Engineer: The binder covers a methionine-rich helical surface and the loops beside it on an SCP2 domain-containing protein. It is an antibody Fv, numbered sequentially along each chain.

Target: MSVEKIFEKLEQSFNAEAAQGLDLVFQFNIEDDKTYHLVINDGTCKLHEGAHDDPSVTLIMNSETLEEVVSGETDGMQAFMAGQLRAEGDMMLATKLGDLFKMG

Starting Fv: VH: EVQLQESGPSLVKPSQTLSLTCSVTGDIKNLKTWSWIRKFPGNKLEYMGYILKGGYTNYHPSLKSRISITRDTSKNQHYLQLSSVTTEDTATYYCANLSQFYWGEGTLVTVSA VL: DIVLTQSPATLSVTPGDSVSLSCRASQSVGIFLHWYQQKSHESPRLLIKYISFLESGIPSRFSGSGSGTDFTLSINSVETEDFGMYFCQQLLFDPITFGGGTKLEIK

Modelled complex:
Amino acid sequence: MSVEKIFEKLEQSFNAEAAQGLDLVFQFNIEDDKTYHLVINDGTCKLHEGAHDDPSVTLIMNSETLEEVVSGETDGMQAFMAGQLRAEGDMMLATKLGDLFKMG
Amino acid sequence: EVQLQESGPSLVKPSQTLSLTCSVTGDIKNLKTWSWIRKFPGNKLEYMGYILKGGYTNYHPSLKSRISITRDTSKNQHYLQLSSVTTEDTATYYCANLSQFYWGEGTLVTVSA
Amino acid sequence: DIVLTQSPATLSVTPGDSVSLSCRASQSVGIFLHWYQQKSHESPRLLIKYISFLESGIPSRFSGSGSGTDFTLSINSVETEDFGMYFCQQLLFDPITFGGGTKLEIK
């Protein structure tokens, strides 16, 4: 599955109710592809290509790890502990991804 | 380096509103969440709530009817208000960023007649 | 609310002893379990983040282990500066919660 298709799947799983009042940016640095970011704004979610000037959290991984985490084949916290997924920024806000999107 | 400093009155009477300010200095660009925590005389820590850079707030359910956390981004300040205080609200109050593990020095607030 | 239960409540030791402090969560908190030390009249000081990662500047005699619901802070050869309160904290679920603490005191 292409990285763009993976993000489309993730975007389709978005929980708008859980996003009410939030203003967050999740950046994804996909090491063997491009950088992407998801903008969450008061119940809406939009994918953009490229880096953001002020992301809430940046997640760094290769495309294989991205697919495994989004599909639920690999747990994101396990990937982080194993070094397959790295994170910069506000890890408290990173925990919101599970509330905002359904993996699997 | 980031520094957080609490300020406000050290004595508040029952039924009044406790009001504290957190002043933040240093490299704050990547700091998105600000929390208030208090420590009771028995050495028990209680998370009170947080505010996000965009204004979103989350409060501990037990305090939700009495707590307000606000911010002034132009001054890099965050404010705690706790209404209808009782002697059981006597505690040392901290502001903190729990994601990057920054804590203020704390300020003791005594609620007493 | 996630309840973090720390045991023992008080641990009396002689400098040089090695100790283990327990933190048990009422449900899995994943990797979002941190350990703080707090001495009298000081702010909490981060020791260990994400179960087992030693914070920069913390002596290597401190270590953390565990998974899911059962976590341990270990201090190898306690020094006089280590006496004080120790708290675990979870950051996965709102409201954020702290353990009740373990007091490490001189015997």
């Amino acid at each position: 599955m292409s990285v763009e298709k993976i993000f489309e799947k993730l975007e389709q799983s978005f929980n708008a109710e859980a996003a009410q009042g939030l203003d967050l940016v999740f950046q994804f640095n996909i090491e063997d592809d491009k950088t992407y970011h998801l903008v969450i704004n008061d119940g809406t979610c939009k994918l953009h290509e490229g880096a953001h000037d002020d992301p809430s959290v940046t997640l760094i991984m290769n495309s294989e790890t991205l697919e495994e985490v989004v599909s639920g084949e690999t747990d994101g916290m396990q990937a982080f502990m194993a070094g397959q997924l790295r994170a910069e920024g506000d890890m408290m806000l990173a925990t919101k991804l599970g509330d905002l999107f359904k993996m699997g | 380096e980031v520094q957080l400093q609490e300020s406000g009155p050290s004595l508040v009477k029952p039924s009044q509103t406790l009001s504290l300010t957190c002043s933040v200095t240093g490299d704050i660009k990547n700091l998105k969440t600000w929390s208030w925590i208090r420590k009771f005389p028995g050495n028990k820590l209680e998370y009170m709530g947080y505010i996000l850079k965009g204004g979103y707030t989350n409060y501990h359910p037990s305090l939700k009817s009495r707590i307000s956390i606000t911010r002034d981004t132009s001054k890099n300040q965050h404010y705690l208000q706790l209404s209808s205080v009782t002697t059981e609200d006597t505690a040392t109050y901290y502001c903190a960023n729990l994601s990057q593990f920054y804590w203020g020095e704390g300020t003791l607030v005594t609620v007493s007649a | 609310d996630i309840v973090l239960t720390q045991s023992p409540a008080t641990l009396s030791v002689t400098p040089g002893d090695s100790v283990s402090l327990s933190c048990r969560a009422s449900q899995s908190v994943g990797i979002f379990l941190h350990w703080y030390q707090q001495k009298s009249h000081e702010s909490p000081r981060l020791l260990i983040k994400y179960i087992s990662f030693l914070e920069s500047g913390i002596p290597s005699r401190f270590s953390g282990s565990g998974s899911g619901t059962d976590f341990t802070l270990s201090i190898n050869s306690v020094e006089t500066e280590d006496f004080g309160m120790y708290f675990c904290q979870q950051l996965l679920f709102d409201p954020i919660t702290f353990g009740g603490g373990t007091k490490l005191e001189i015997k």

How do the two meet?

Analyst: Binder residues carry VH or VL here, and the rest belong to the target. VL covers M77, F80, M81 and M91, VH reaches the loops around G21, D54 and D90, and both meet M92 and K96. All structures and outcomes are model predictions, untested by experiment. Each round starts from the parent, the best design so far.

Engineer: What does VL L92Y do, where leucine rests against M77 and T95?

Analyst: It comes out level in the prediction and is not kept. Tyrosine touches the same pair, while VL I96 loses M92. The extra bulk seems tolerated but unrewarded.

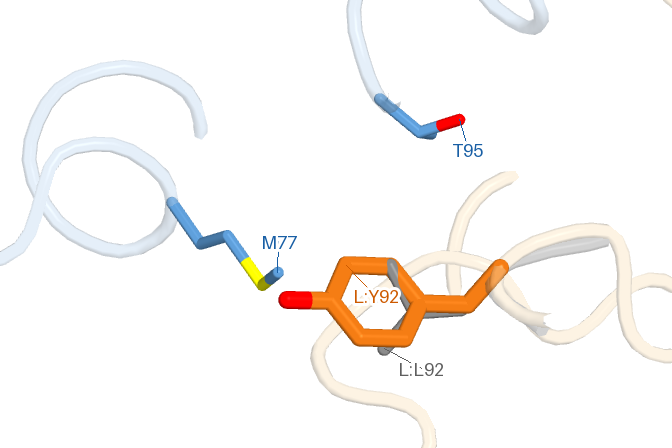
VL L92Y beside M77 and T95, with the old side chain gray, the new one orange and target residues blue. Here and below, any dashes link polar atoms that lie close in one sampled model; some don't hold up in repeat predictions, and the text doesn't count them.

Engineer: What about VH K32H, VH T33F and VL Y50M together?

Analyst: The lysine forms a salt bridge with D54, the threonine hydrogen-bonds to D90, and the tyrosine touches M91. The variant is expected to be a weaker binder. Histidine hydrogen-bonds to D54, phenylalanine bonds to D90 through its backbone, and methionine still meets M91. Losing the charge pair may matter, though no substitution is isolated.

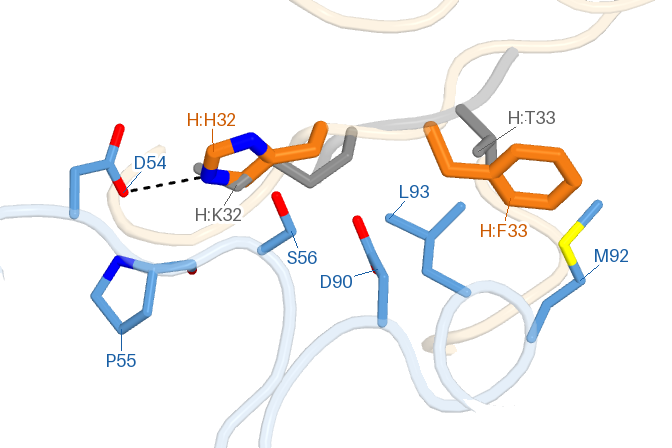
VH K32H and VH T33F with target D54, D90, M92 and L93.

Engineer: And VH L98E with VL F32R and VL D94Q?

Analyst: The leucine has no steady contact, the phenylalanine lies against M77, M91 and T95, and the aspartate pairs with K96. This comes out far behind in the prediction. No reliable pose emerges, so it is only an inference that placing charge on a greasy patch and removing a salt bridge are costly.

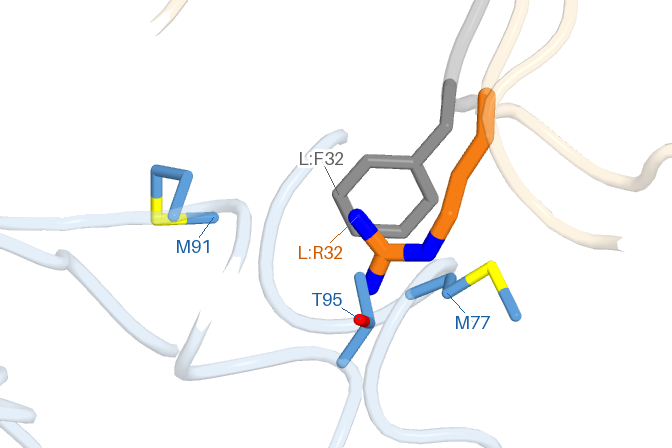
VL F32R laid onto the parent's pose near target M77, M91 and T95.

Engineer: How do VH Y56D, VL G30P and VL Y50H fare?

Analyst: VH Y56 covers G21 and L22, VL G30 grazes M77, and VL Y50 meets M91. A much weaker binder is expected. Aspartate retains only L22, proline still grazes M77, histidine shifts to F80, and VL F53 loses M81. Thinner hydrophobic coverage could be responsible.

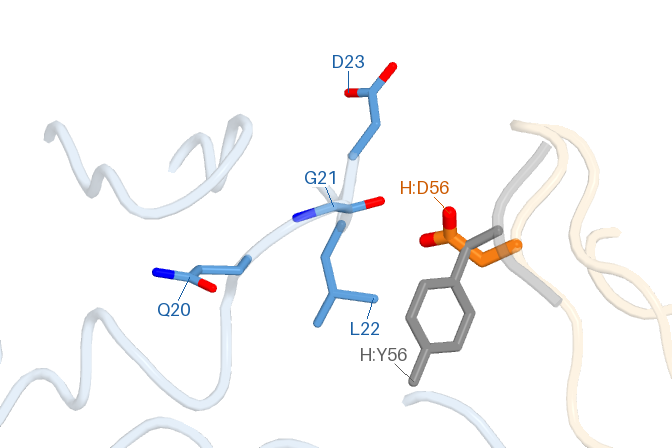
VH Y56D beside target Q20, G21, L22 and D23.

Engineer: Suppose the substitutions are VH K53R, VL I31L and VL Y50V.

Analyst: The lysine pairs with D54, the isoleucine contacts M77, F80 and M81, and the tyrosine touches M91. The prediction puts this far behind. Arginine and leucine preserve their partners, but valine has no steady contact. Its short reach is a plausible cause, although the conservative changes may also cost something.

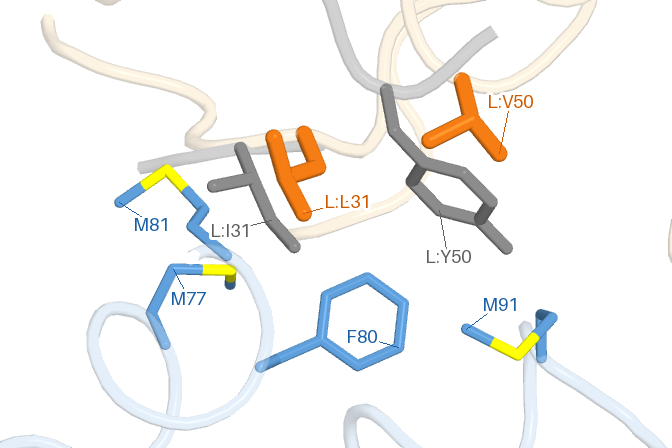
VL I31L and VL Y50V with target M77, F80, M81 and M91.

Engineer: What happens with VL Y50K alone, replacing that ring against M91?

Analyst: It comes out behind in the prediction. Lysine finds no stable partner, and VL F53 loses M81. This single change suggests that a broad aromatic face suits the nonpolar patch better than a flexible, charged chain.

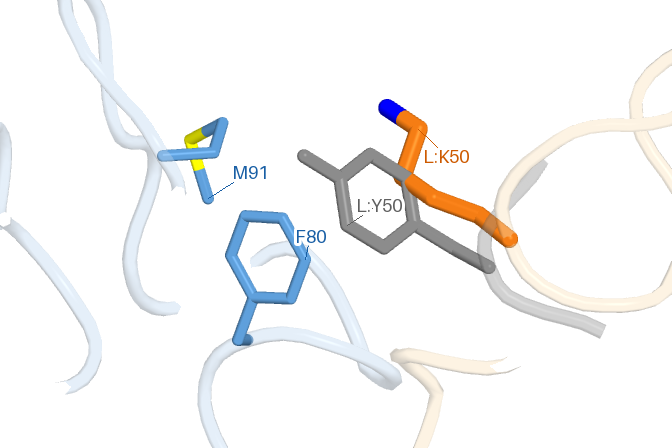
VL Y50K near target F80 and M91.

Engineer: VH T33 hydrogen-bonds to D90 and touches M92 and L93. What does VH T33S do?

Analyst: It comes out ahead in the prediction and becomes the parent. Serine keeps the D90 bond but sheds the packing, and VL I96 loses M92. The contacts don't explain the gain; perhaps the hydroxyl fits more easily without threonine's methyl group.

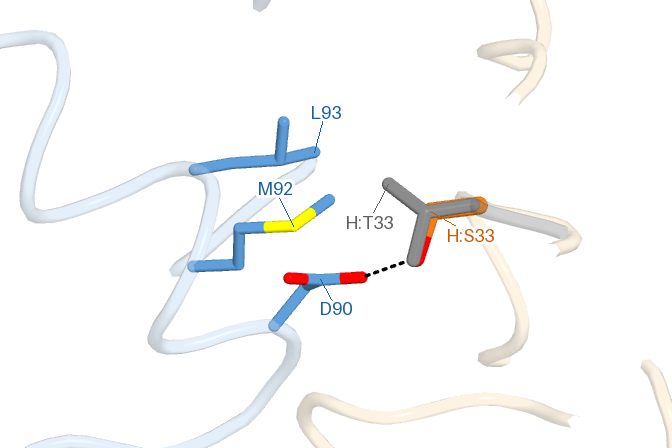
VH T33S with target D90, M92 and L93.

Engineer: From there, what about VH L52V, VH S99A and VL Y50F?

Analyst: The leucine touches L93, the serine hydrogen-bonds to D90 and lies against M92, and the tyrosine now meets F80 and M91. This is expected to be a much weaker binder. Valine keeps L93, alanine packs without the hydrogen bond, and phenylalanine keeps only M91. VH Y56 also loses G21, and VL F32 loses M91. Several small losses may add up.

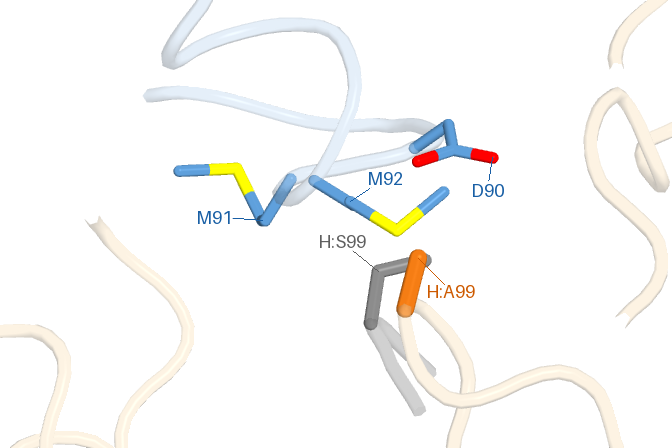
VH S99A beside target D90, M91 and M92.

Engineer: VL D94 forms a salt bridge with K96. How does VL D94Y compare?

Analyst: It falls far behind in the prediction, and the Fv cannot be placed with confidence. The position probably needs its negative charge, has little room for a ring, or both.

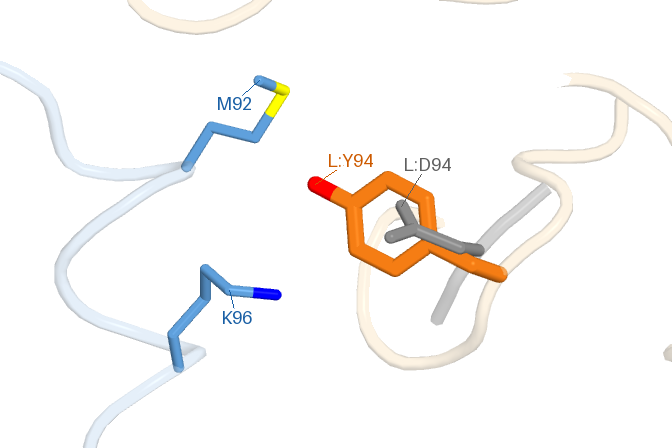
VL D94Y with target M92 and K96.

Engineer: Next come VH K29R, VH S99G and VL S52M.

Analyst: VH K29 grazes D54, VH S99 bonds to D90 and touches M92, and VL S52 skims M81. A stronger binder is expected, and all three carry forward. Arginine stays peripheral, glycine only brushes D90 through M92, and methionine settles against M81. D90 gains hydrogen bonds from VH N97 and the VH S33 backbone. Glycine may let neighbors replace its lost bond, but the added methionine packing could matter too.

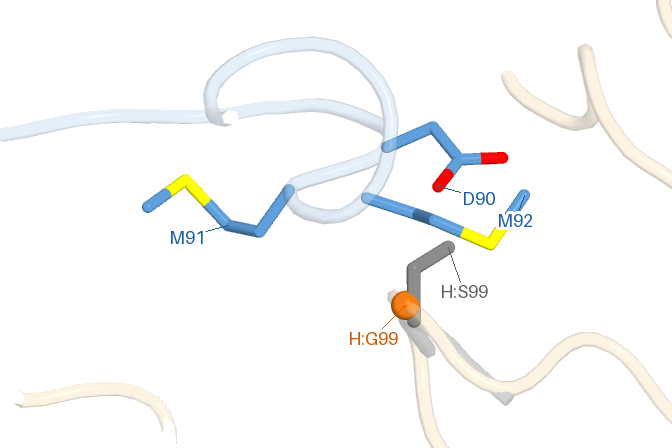
VH S99G beside target D90, M91 and M92.

Engineer: What follows from VH K32L, VH K53G and VL D94K?

Analyst: VH K32 pairs with D54, VH K53 now only skims D23 and D54, and VL D94 pairs with K96. The variant comes out far behind in the prediction, with no dependable pose. Neither salt bridge remains possible, and the new lysine would likely repel K96.

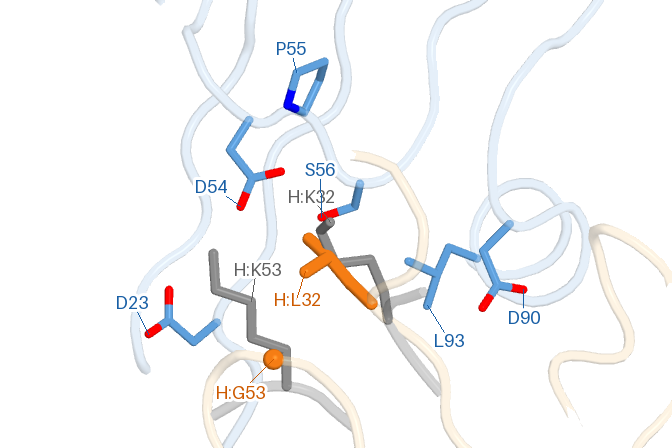
VH K32L and VH K53G with target D23, D54, D90 and L93.

Engineer: And VH G99F, VH Q100N and VL Y50M?

Analyst: The glycine brushes D90 through M92, the glutamine rests on G89 and D90, and the tyrosine covers F80 and M91. Expect a much weaker binder. Its placement is too uncertain to read contacts from. Phenylalanine may crowd the space around D90, and removing the tyrosine may add to the cost.

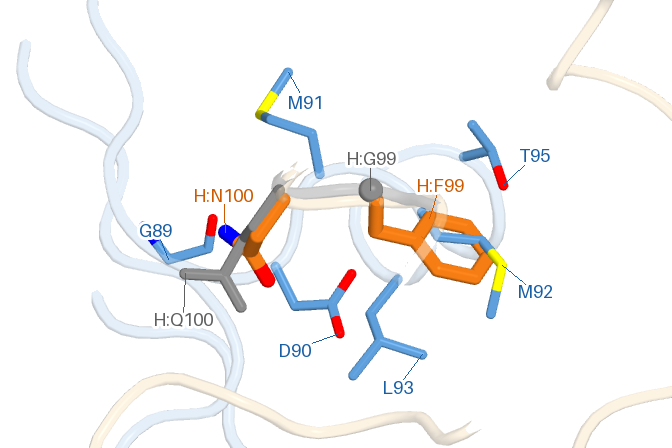
VH G99F and VH Q100N laid onto the parent's pose near target G89, D90, M91 and M92.

Engineer: What if VH Q100N comes with VH I28L and VL V29A?

Analyst: The glutamine lies against G89 and D90, while the other two lack steady target contacts. This combination comes out ahead in the prediction and becomes the parent. Asparagine hydrogen-bonds to the G89 backbone, and leucine and alanine remain off the interface. The shorter amide may be better placed, though the other substitutions could help by shaping their loops.

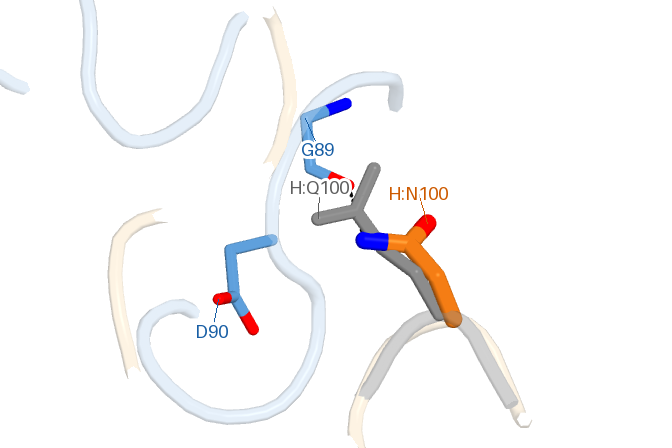
VH Q100N beside target G89 and D90.

Engineer: How about VH K32W, VH N97S and VL M52W?

Analyst: The lysine pairs with D54, the asparagine bonds to D90, and the methionine touches M81. The result is expected to be a weaker binder. VH W32 spreads over L24, P55, S56, D90 and L93 and bonds to the D54 backbone, VL W52 keeps M81, and serine loses D90. Broader packing apparently fails to repay the lost salt bridge and hydrogen bond.

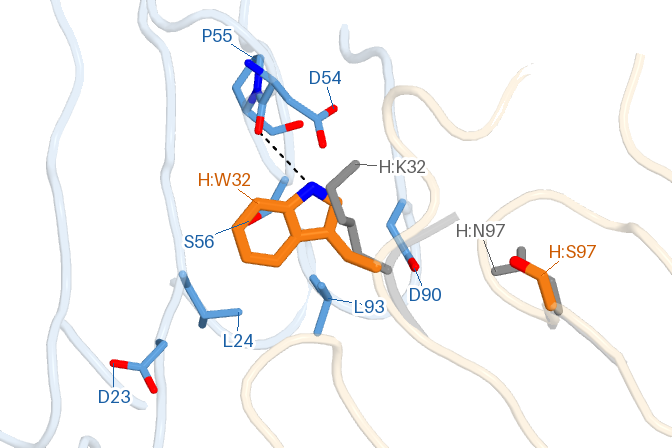
VH K32W and VH N97S with target L24, D54, P55, S56, D90 and L93.

Engineer: What do VH S33H, VH G54K and VL F32L do?

Analyst: The serine bonds to D90 and touches M92, the glycine grazes D23, and the phenylalanine covers M77 and T95. In the prediction, this comes out behind. Histidine keeps the D90 bonds and lysine adds a salt bridge with D23, but leucine loses M77. That loss, or crowding near D90, may outweigh the new charge pair.

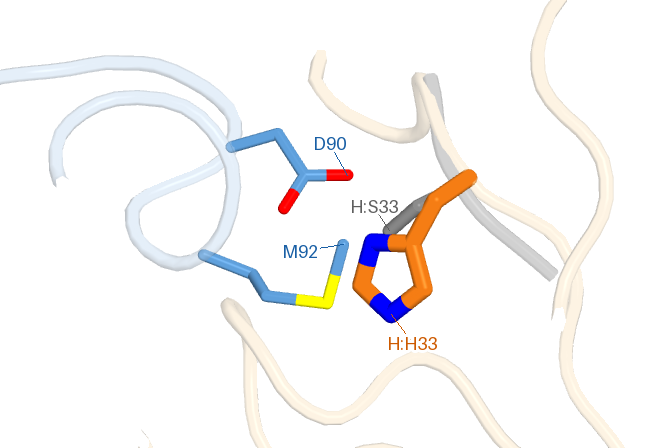
VH S33H beside target D90 and M92.

Engineer: VH Y56 sits against G21 and L22. What about VH Y56V?

Analyst: Predicted binding is about the same, so the parent stays. Valine covers both residues, and VL I96 regains M92. A modest nonpolar side chain seems sufficient here.

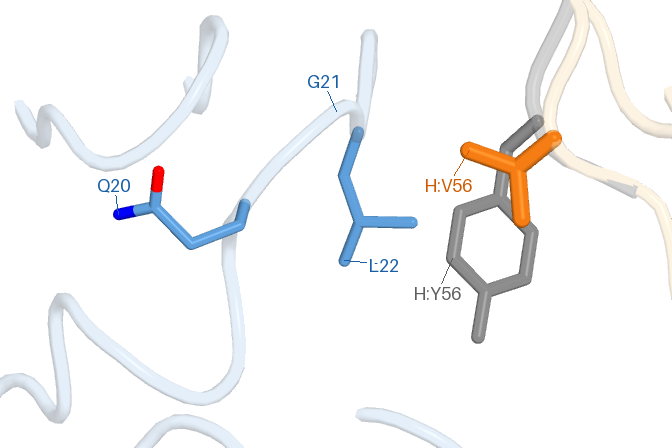
VH Y56V with target Q20, G21 and L22.

Engineer: And the round with VH G54Y, VL L91V and VL D94Q?

Analyst: The glycine skims D23, the leucine rests on M92, and the aspartate pairs with K96. This one lands behind in the prediction. Tyrosine lies against D23, but valine merely brushes T95 and glutamine has no steady partner. Giving up those M92 and K96 contacts probably costs more than the ring adds.

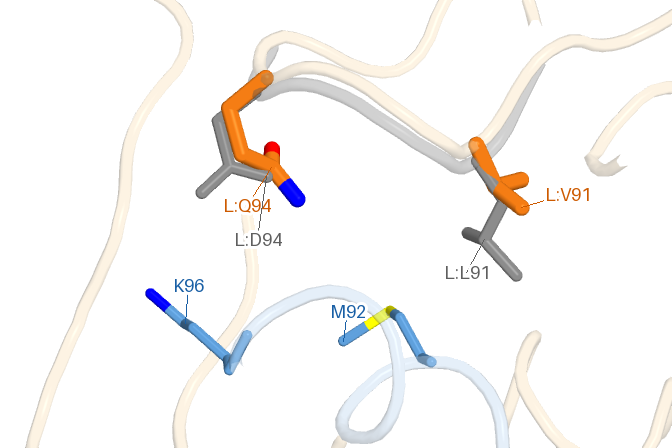
VL L91V and VL D94Q with target M92 and K96.

Engineer: VL F53 touches M81. How does VL F53M fare?

Analyst: The prediction is roughly a tie, and the substitution is not adopted. Methionine also meets M81, suggesting that either hydrophobic side chain serves.

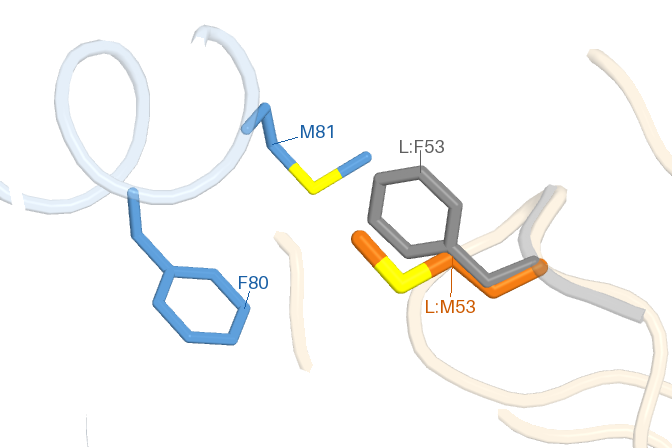
VL F53M beside target F80 and M81.

Engineer: Which design is best overall?

Analyst: The one carrying VH I28L, K29R, T33S, S99G and Q100N, with VL V29A and S52M. It comes out far ahead of the start in the prediction, with a confidently modelled interface.

Final Fv: VH: EVQLQESGPSLVKPSQTLSLTCSVTGDLRNLKSWSWIRKFPGNKLEYMGYILKGGYTNYHPSLKSRISITRDTSKNQHYLQLSSVTTEDTATYYCANLGNFYWGEGTLVTVSA VL: DIVLTQSPATLSVTPGDSVSLSCRASQSAGIFLHWYQQKSHESPRLLIKYIMFLESGIPSRFSGSGSGTDFTLSINSVETEDFGMYFCQQLLFDPITFGGGTKLEIK

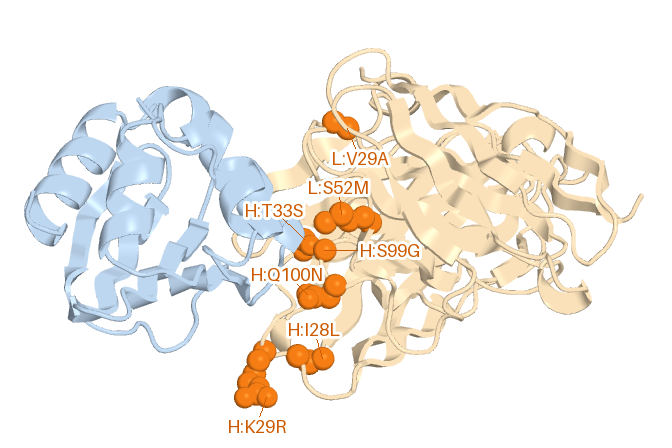
The whole final complex, with the target pale blue, the binder pale orange and side chains that differ from the start as orange spheres.

Engineer: So what does this target want from a binder?

Analyst: The predictions favor two charge pairs: VH K32 with D54, and VL D94 with K96. Around G89 and D90 they favor compact hydrogen-bonding residues, VH S33, N97 and N100, with glycine at VH 99, though among the retained substitutions only the serine is assessed alone.

Over the helices they favor hydrophobic coverage from VL I31, F32, Y50, M52 and L91, with the clearest evidence for VL Y50. VH Y50 and L52 also cover M92 and L93, while VH 56, VL 53 and VL 92 each accept another largely nonpolar side chain. The predictions argue against breaking either salt bridge or replacing VL Y50 and, less certainly, against bulky rings near D90.